Student: The target is the Rieske (2Fe-2S) domain-containing protein from Rhodoplanes sp. Z2-YC6860.

Target sequence: MSDQTIAPEPQSAEAVVEPAWQLLDDVNPATAEFPALARVGDERILVFKIGDGFRGVERGCPHQQRSLHDAFLQGNETMIRCRWHNYVFRLRDGKSVNCPGFKLKVFDVKLENGALLARRAA

Starting minibinder: QYNYYRNYRPTDEELLFMVRLEDEFPEEYERILRRLRRRARREGMSQEEFDYQLVLIHEELLRRQ

Computed backbone of the complex, before any changes:
Amino acid sequence: MSDQTIAPEPQSAEAVVEPAWQLLDDVNPATAEFPALARVGDERILVFKIGDGFRGVERGCPHQQRSLHDAFLQGNETMIRCRWHNYVFRLRDGKSVNCPGFKLKVFDVKLENGALLARRAA
Amino acid sequence: QYNYYRNYRPTDEELLFMVRLEDEFPEEYERILRRLRRRARREGMSQEEFDYQLVLIHEELLRRQ
Repeated sequence: MSDQTIAPEPQSAEAVVEPAWQLLDDVNPATAEFPALARVGDERILVFKIGDGFRGVERGCPHQQRSLHDAFLQGNETMIRCRWHNYVFRLRDGKSVNCPGFKLKVFDVKLENGALLARRAA
Repeated sequence: QYNYYRNYRPTDEELLFMVRLEDEFPEEYERILRRLRRRARREGMSQEEFDYQLVLIHEELLRRQ
């Protein structure tokens, strides 16, 4: 009577739908200065060089859409601060430390075969 | 009105511990922010003073741990 089949996980328990990687064909990683302006679909993003890797954010601060091209990296490069109103956002997930109700769109970015690829992060 | 806090910015250490407290005590963090935001609107508090007060409140919460 014993059913030894491992029960499948529910399909909807945590359906992590990762967006596809998209080529940043408007950034040459060999010559670009960072942060670099790039486009992912209809989004304009800024790519920051973080340690040996990269991280992307939407170009406009979510509070009033001021450009983040001159933002400051803080908290051991784990946070970005908008210079206009000093709002601080976590680069991992875009949550704000000091601006409740606002979340910054963040993007995974990787260098692969000499090209930068990006996708929206969760 | 003159902004006595106009050059205030939280330090990296202060930002890091606030993130830790937000992760550990999200409901208390939300209550703190809501209360402080209401106070800030009522008193015309600058963003710099808001950030200063926010850091002080988080330091007090940490000391209670």

Tutor: All the structures and binding effects we discuss are computed predictions, not laboratory measurements.

Student: The first round changes the binder with D51N, in helix 3. What happens?

Tutor: It is predicted to stabilize the complex greatly, and becomes the reference. The starting design has no reliable placement, whereas Asn51 hydrogen-bonds to the target's Tyr87 and rests against its Asn98 and Cys99. A neutral amide probably tucks in here more easily than a charged carboxylate.

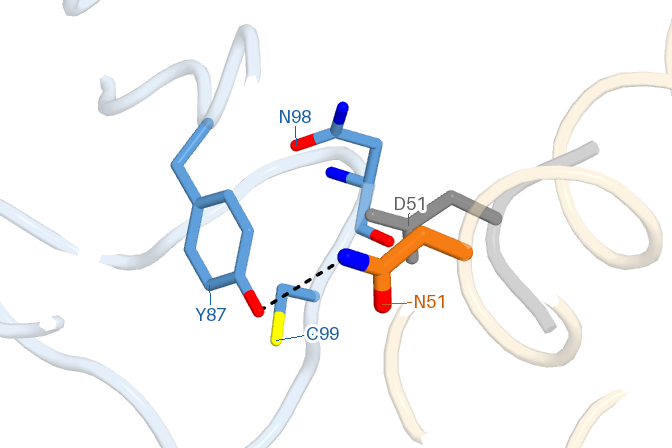
D51N beside target Tyr87, Asn98 and Cys99, with the old binder overlaid on the new pose, the old side chain gray, the new orange and target residues blue. Throughout, dashed lines are the polar contacts of just the one model drawn; the text goes by what most predictions agree on, which may be fewer bonds.

Student: What about L15M, in helix 1?

Tutor: The prediction is a sharply destabilized complex, so Leu15 stays. Leucine nestles among the target's Gln74, Met79, Val88 and Val97, and with methionine the binder cannot be placed confidently. This mostly hydrophobic patch may need a branched side chain more than a long, flexible one.

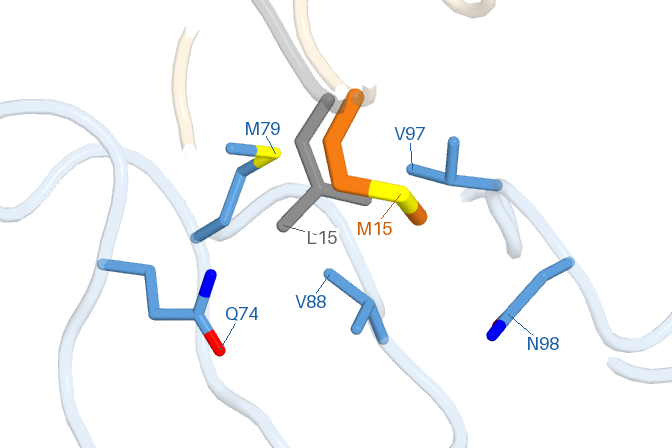
L15M with target Gln74, Met79, Val88, Val97 and Asn98.

Student: And D12Q with L15A, both in helix 1?

Tutor: Together they are predicted to destabilize the complex severely and are dropped. The binder's Asp12 hydrogen-bonds to the target's Gln74 and the backbone of its Gly75, but the variant has no dependable pose. Glutamine might overshoot those partners and alanine might underfill the hydrophobic patch; either could be responsible.

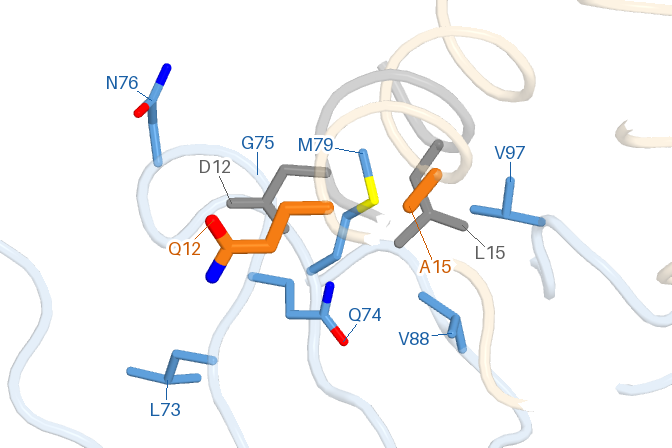
D12Q and L15A, overlaid on the earlier pose, near target Gln74, Gly75, Met79, Val88 and Val97.

Student: How does L15F fare?

Tutor: It too is expected to destabilize the complex greatly, and the reference stands. Leucine's snug contacts give way to an uncertain placement. Since methionine and phenylalanine are both hydrophobic, I infer that shape matters here as well.

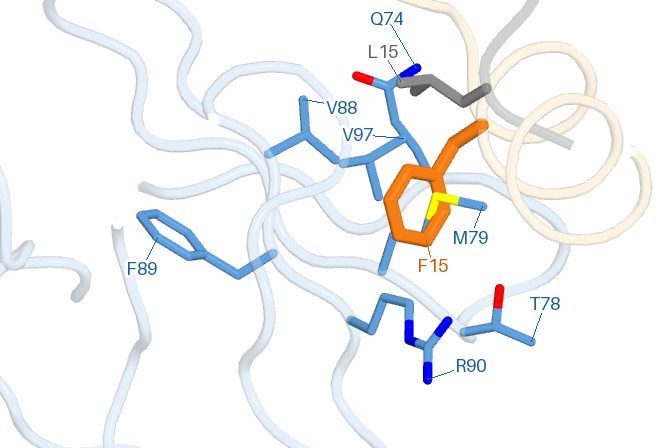
L15F, overlaid on the earlier pose, near target Gln74, Met79, Val88 and Val97.

Student: What does E27R do in helix 2?

Tutor: Predicted stability is essentially unchanged, so we keep Glu27. Neither side chain makes a lasting contact with the target, which probably explains why reversing the charge matters so little. The binder's Leu54 loses touch with the target's Asn98 at no evident cost.

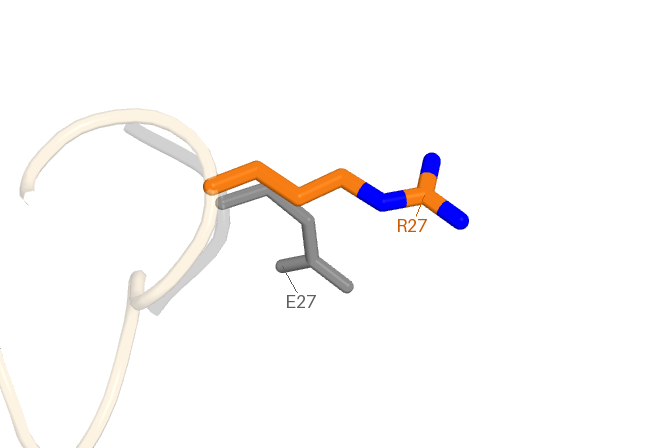
E27R, with no target residue near enough to draw.

Student: Next come Y8E, in the loop before helix 1, and F50I, in helix 3.

Tutor: A large destabilization is predicted, and neither is kept. In the reference, the backbone of Tyr8 hydrogen-bonds to the target's Asn86, and Phe50 lies against the target's Pro100. Removing both rings leaves no convincing pose, but we cannot tell which loss matters more.

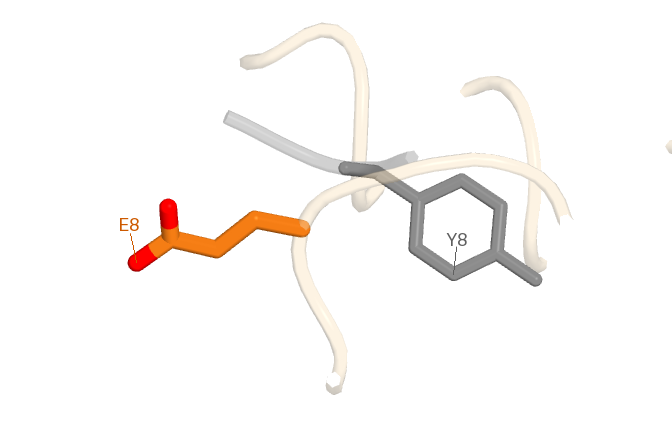
Y8E, with no target residue in drawing range.

Student: What if the only change is Y8R?

Tutor: That is predicted to destabilize the complex, though less drastically, and Tyr8 remains. Arg8 only grazes the target's Asn86, without the backbone hydrogen bond. The binder's Leu33 and Leu54 also slip off the target's Pro100 and Asn98, respectively. Perhaps an aromatic side chain helps position the loop's backbone.

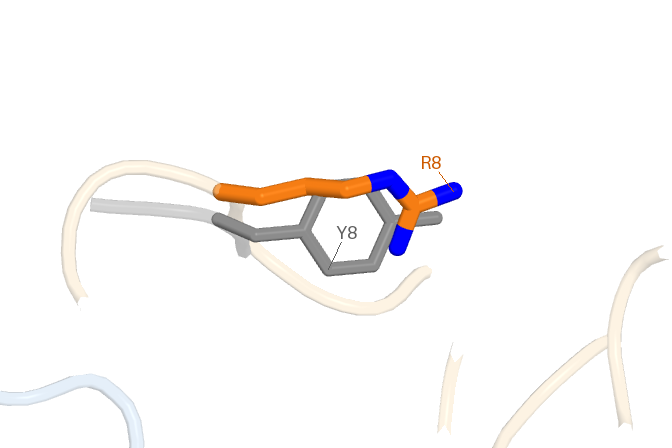
Y8R, with no target residue close enough to show.

Student: How about Y8F together with E59A, in helix 3?

Tutor: This pair is predicted to stabilize the complex and becomes the reference. Phe8 keeps the backbone hydrogen bond to the target's Asn86, so tyrosine's hydroxyl seems dispensable. Binder position 59 has no persistent target contact before or after. The contacts do not explain the gain, and neither change can claim it alone.

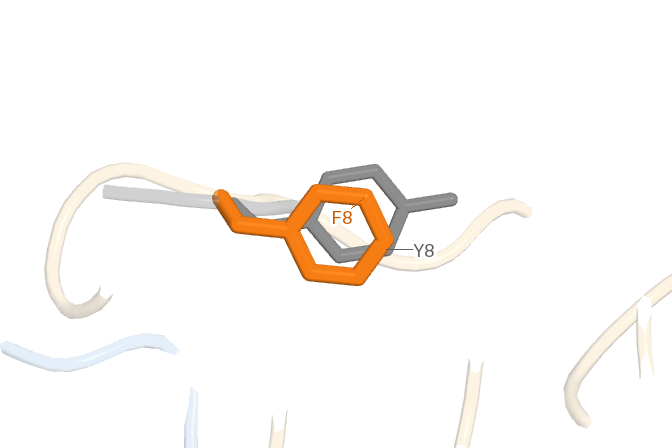
Y8F, with no target residue near enough to include.

Student: What does the next round, F50L, bring?

Tutor: Computed stability stays about level, and the reference keeps Phe50. The ring sits against the target's Pro100, while the smaller leucine just brushes it. An aromatic group is apparently not essential for this contact.

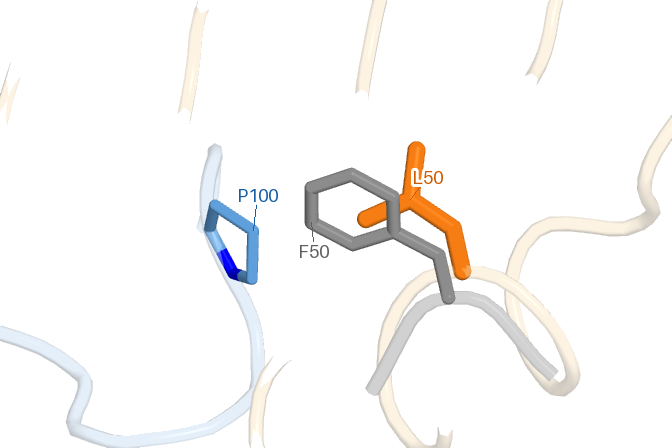
F50L beside target Pro100.

Student: And Q47A with L54R, both in helix 3?

Tutor: They are predicted to destabilize the complex heavily, so both are discarded. Ala47 loses glutamine's faint contacts with the target's Tyr87 and Cys99. Arg54 still leans on the target's Pro100, as leucine does, and the binder's Pro10 gains contact with the target's Arg81. Placing a charge against nonpolar proline may be costly, but that change is not isolated.

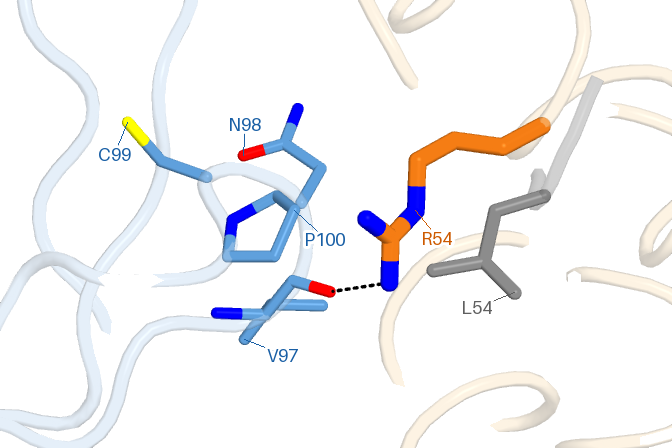
L54R with target Val97, Asn98, Cys99 and Pro100.

Student: What happens with L15V and V19I in helix 1?

Tutor: The complex is predicted to be strongly destabilized, and the reference holds. Leu15 and Val19 share the target's Met79 and Val97, with Val19 also meeting its Arg90; the variant has no trustworthy placement. One side chain shrinks as the other grows, so total bulk is preserved, which suggests that its distribution matters.

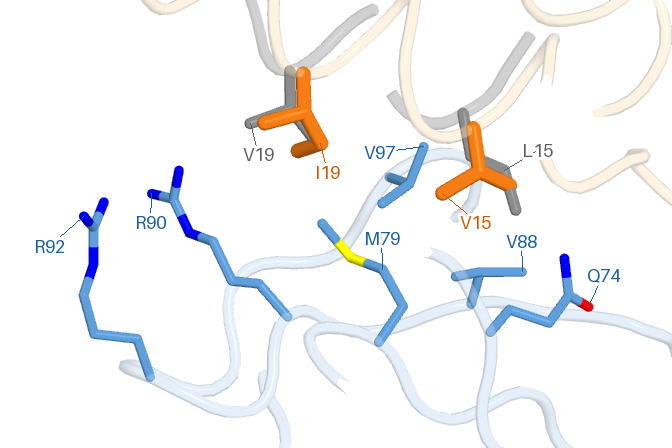
L15V and V19I with target Gln74, Met79, Val88, Arg90, Arg92 and Val97.

Student: Suppose E22D, in helix 1, is combined with F50L.

Tutor: The combination is predicted to stabilize the complex, and we carry both forward. Asp22 keeps glutamate's salt bridge to the target's Lys95, and Leu50 rests on its Pro100, although the binder's Pro10 loses a backbone hydrogen bond to the target's Gln74. Since F50L alone makes little difference, E22D seems to supply the gain, by itself or in concert with it. The shorter acid may hold the bridge with less flexibility to lose.

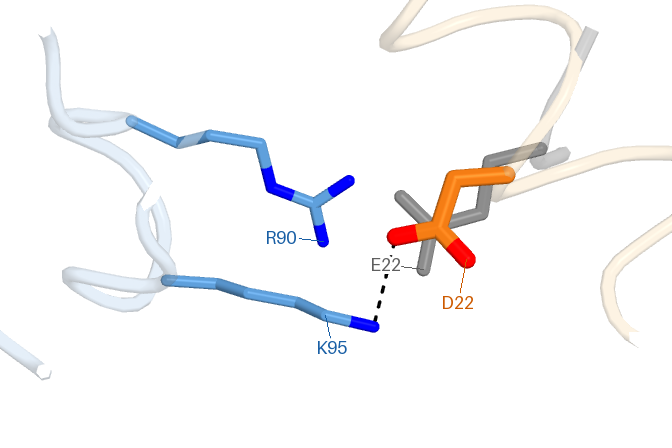
E22D near target Arg90 and Lys95.

Student: What about D23E, next door?

Tutor: That is predicted to destabilize the complex greatly, so Asp23 stays. Both acids form salt bridges with the target's Arg90 and Arg92, so the contacts do not account for the drop. Glutamate's extra methylene might force a poorer geometry.

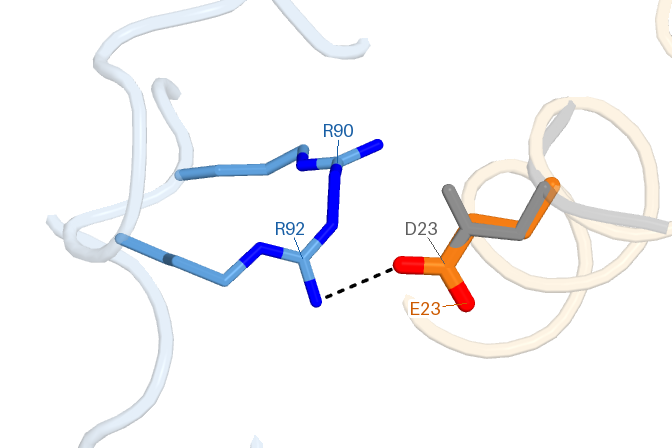
D23E with target Arg90 and Arg92.

Student: What does N51D do in the current reference?

Tutor: Restoring aspartate is expected to destabilize the complex sharply, and Asn51 is retained. Asp51 hydrogen-bonds to the target's Asn98 instead of its Tyr87. Elsewhere, binder Phe8 loses its bond to target Asn86, and binder Leu15 and Val19 leave target Val97. New contacts, including a salt bridge from binder Asp22 to target Arg90, apparently cannot compensate. As in the first round, the amide seems to seat the binder better.

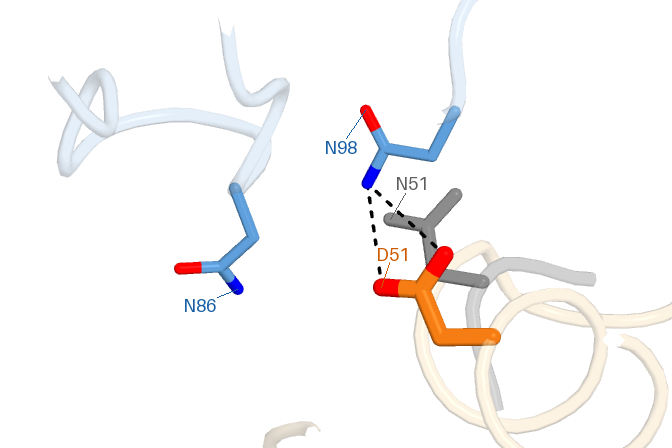
N51D near target Asn86 and Asn98, with the old binder overlaid on the new pose.

Student: How do V19A, in helix 1, and E48Y, in helix 3, turn out?

Tutor: A major destabilization is predicted, and neither is adopted. Glu48 only skims the target's His85 and Tyr87, whereas Tyr48 lies against both and hydrogen-bonds to His85. Binder Asn7 also gains a backbone bond to target Asn86. However, Ala19 hardly reaches valine's partners Met79, Arg90 and Val97, and binder Leu16 loses target Met79. The lost hydrophobic packing plausibly outweighs the gains, though the two changes cannot be separated.

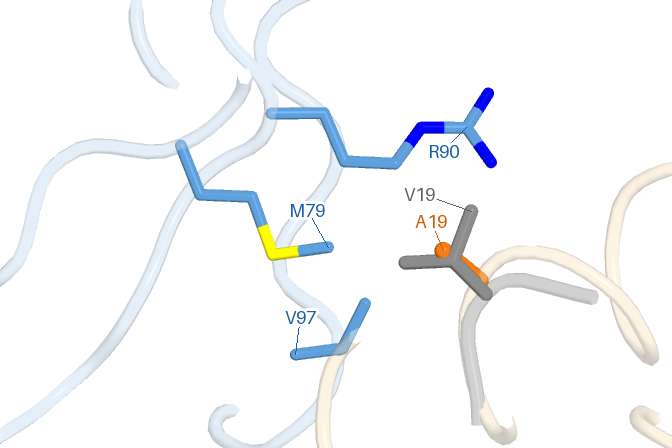
V19A with target Met79, Arg90 and Val97.

Student: And D12F, in helix 1, with V55L, in helix 3?

Tutor: These are predicted to destabilize the complex badly, leaving the reference unchanged. No credible pose emerges. Phenylalanine's ring cannot make Asp12's hydrogen bonds to the target's Gln74 and Gly75, a likely cause. Val55 has only a glancing contact with the target's Asn98, but the larger leucine could also interfere.

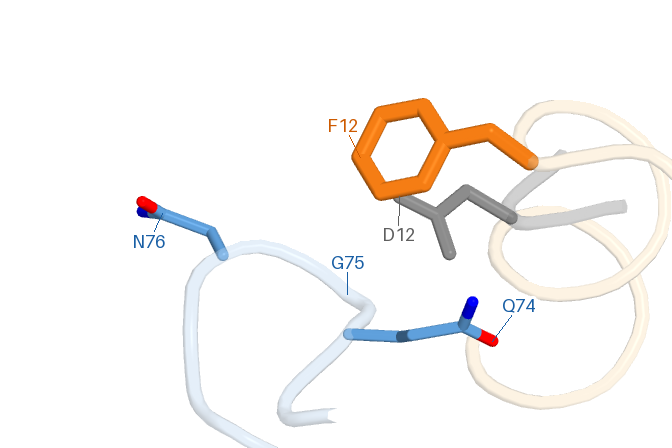
D12F near target Gln74, Gly75 and Asn76.

Student: Which design comes out best overall?

Tutor: The one carrying Y8F, E22D, F50L, D51N and E59A. Its complex is predicted to be far more stable than the starting design's, with a confidently modelled interface.

Final sequence: QYNYYRNFRPTDEELLFMVRLDDEFPEEYERILRRLRRRARREGMSQEELNYQLVLIHAELLRRQ

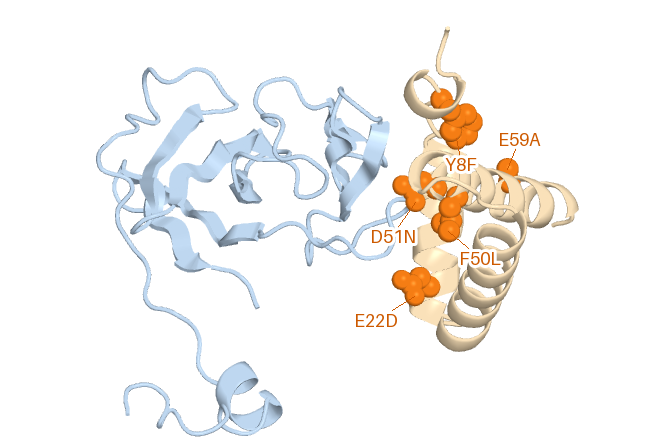
The whole final complex, with the target pale blue, the binder pale orange and side chains that differ from the start as orange spheres.

Student: So what does this target want from a binder?

Tutor: The predictions favor a closely fitted hydrophobic face on helix 1. Leu15 and Val19 cover the target's patch around Met79, Val88 and Val97, flanked by binder Leu16 and Met18. Short acids are preferred around it: Asp12 for the target's Gln74 and Gly75, Asp22 for its Lys95, and Asp23 for its Arg90 and Arg92.

They also favor neutral Asn51 against the target's Tyr87 and Asn98, with the binder's Leu33, Leu50 and Leu54 around the target's Pro100. An aromatic residue suits binder position 8, whose backbone joins that of Arg6 in bonding to the target's Asn86.

The predictions argue against replacing Leu15, lengthening Asp23, or putting aspartate at position 51 or arginine at position 8. Changes to Asp12, Val19 and Leu54 also look risky, though that evidence comes only from paired changes.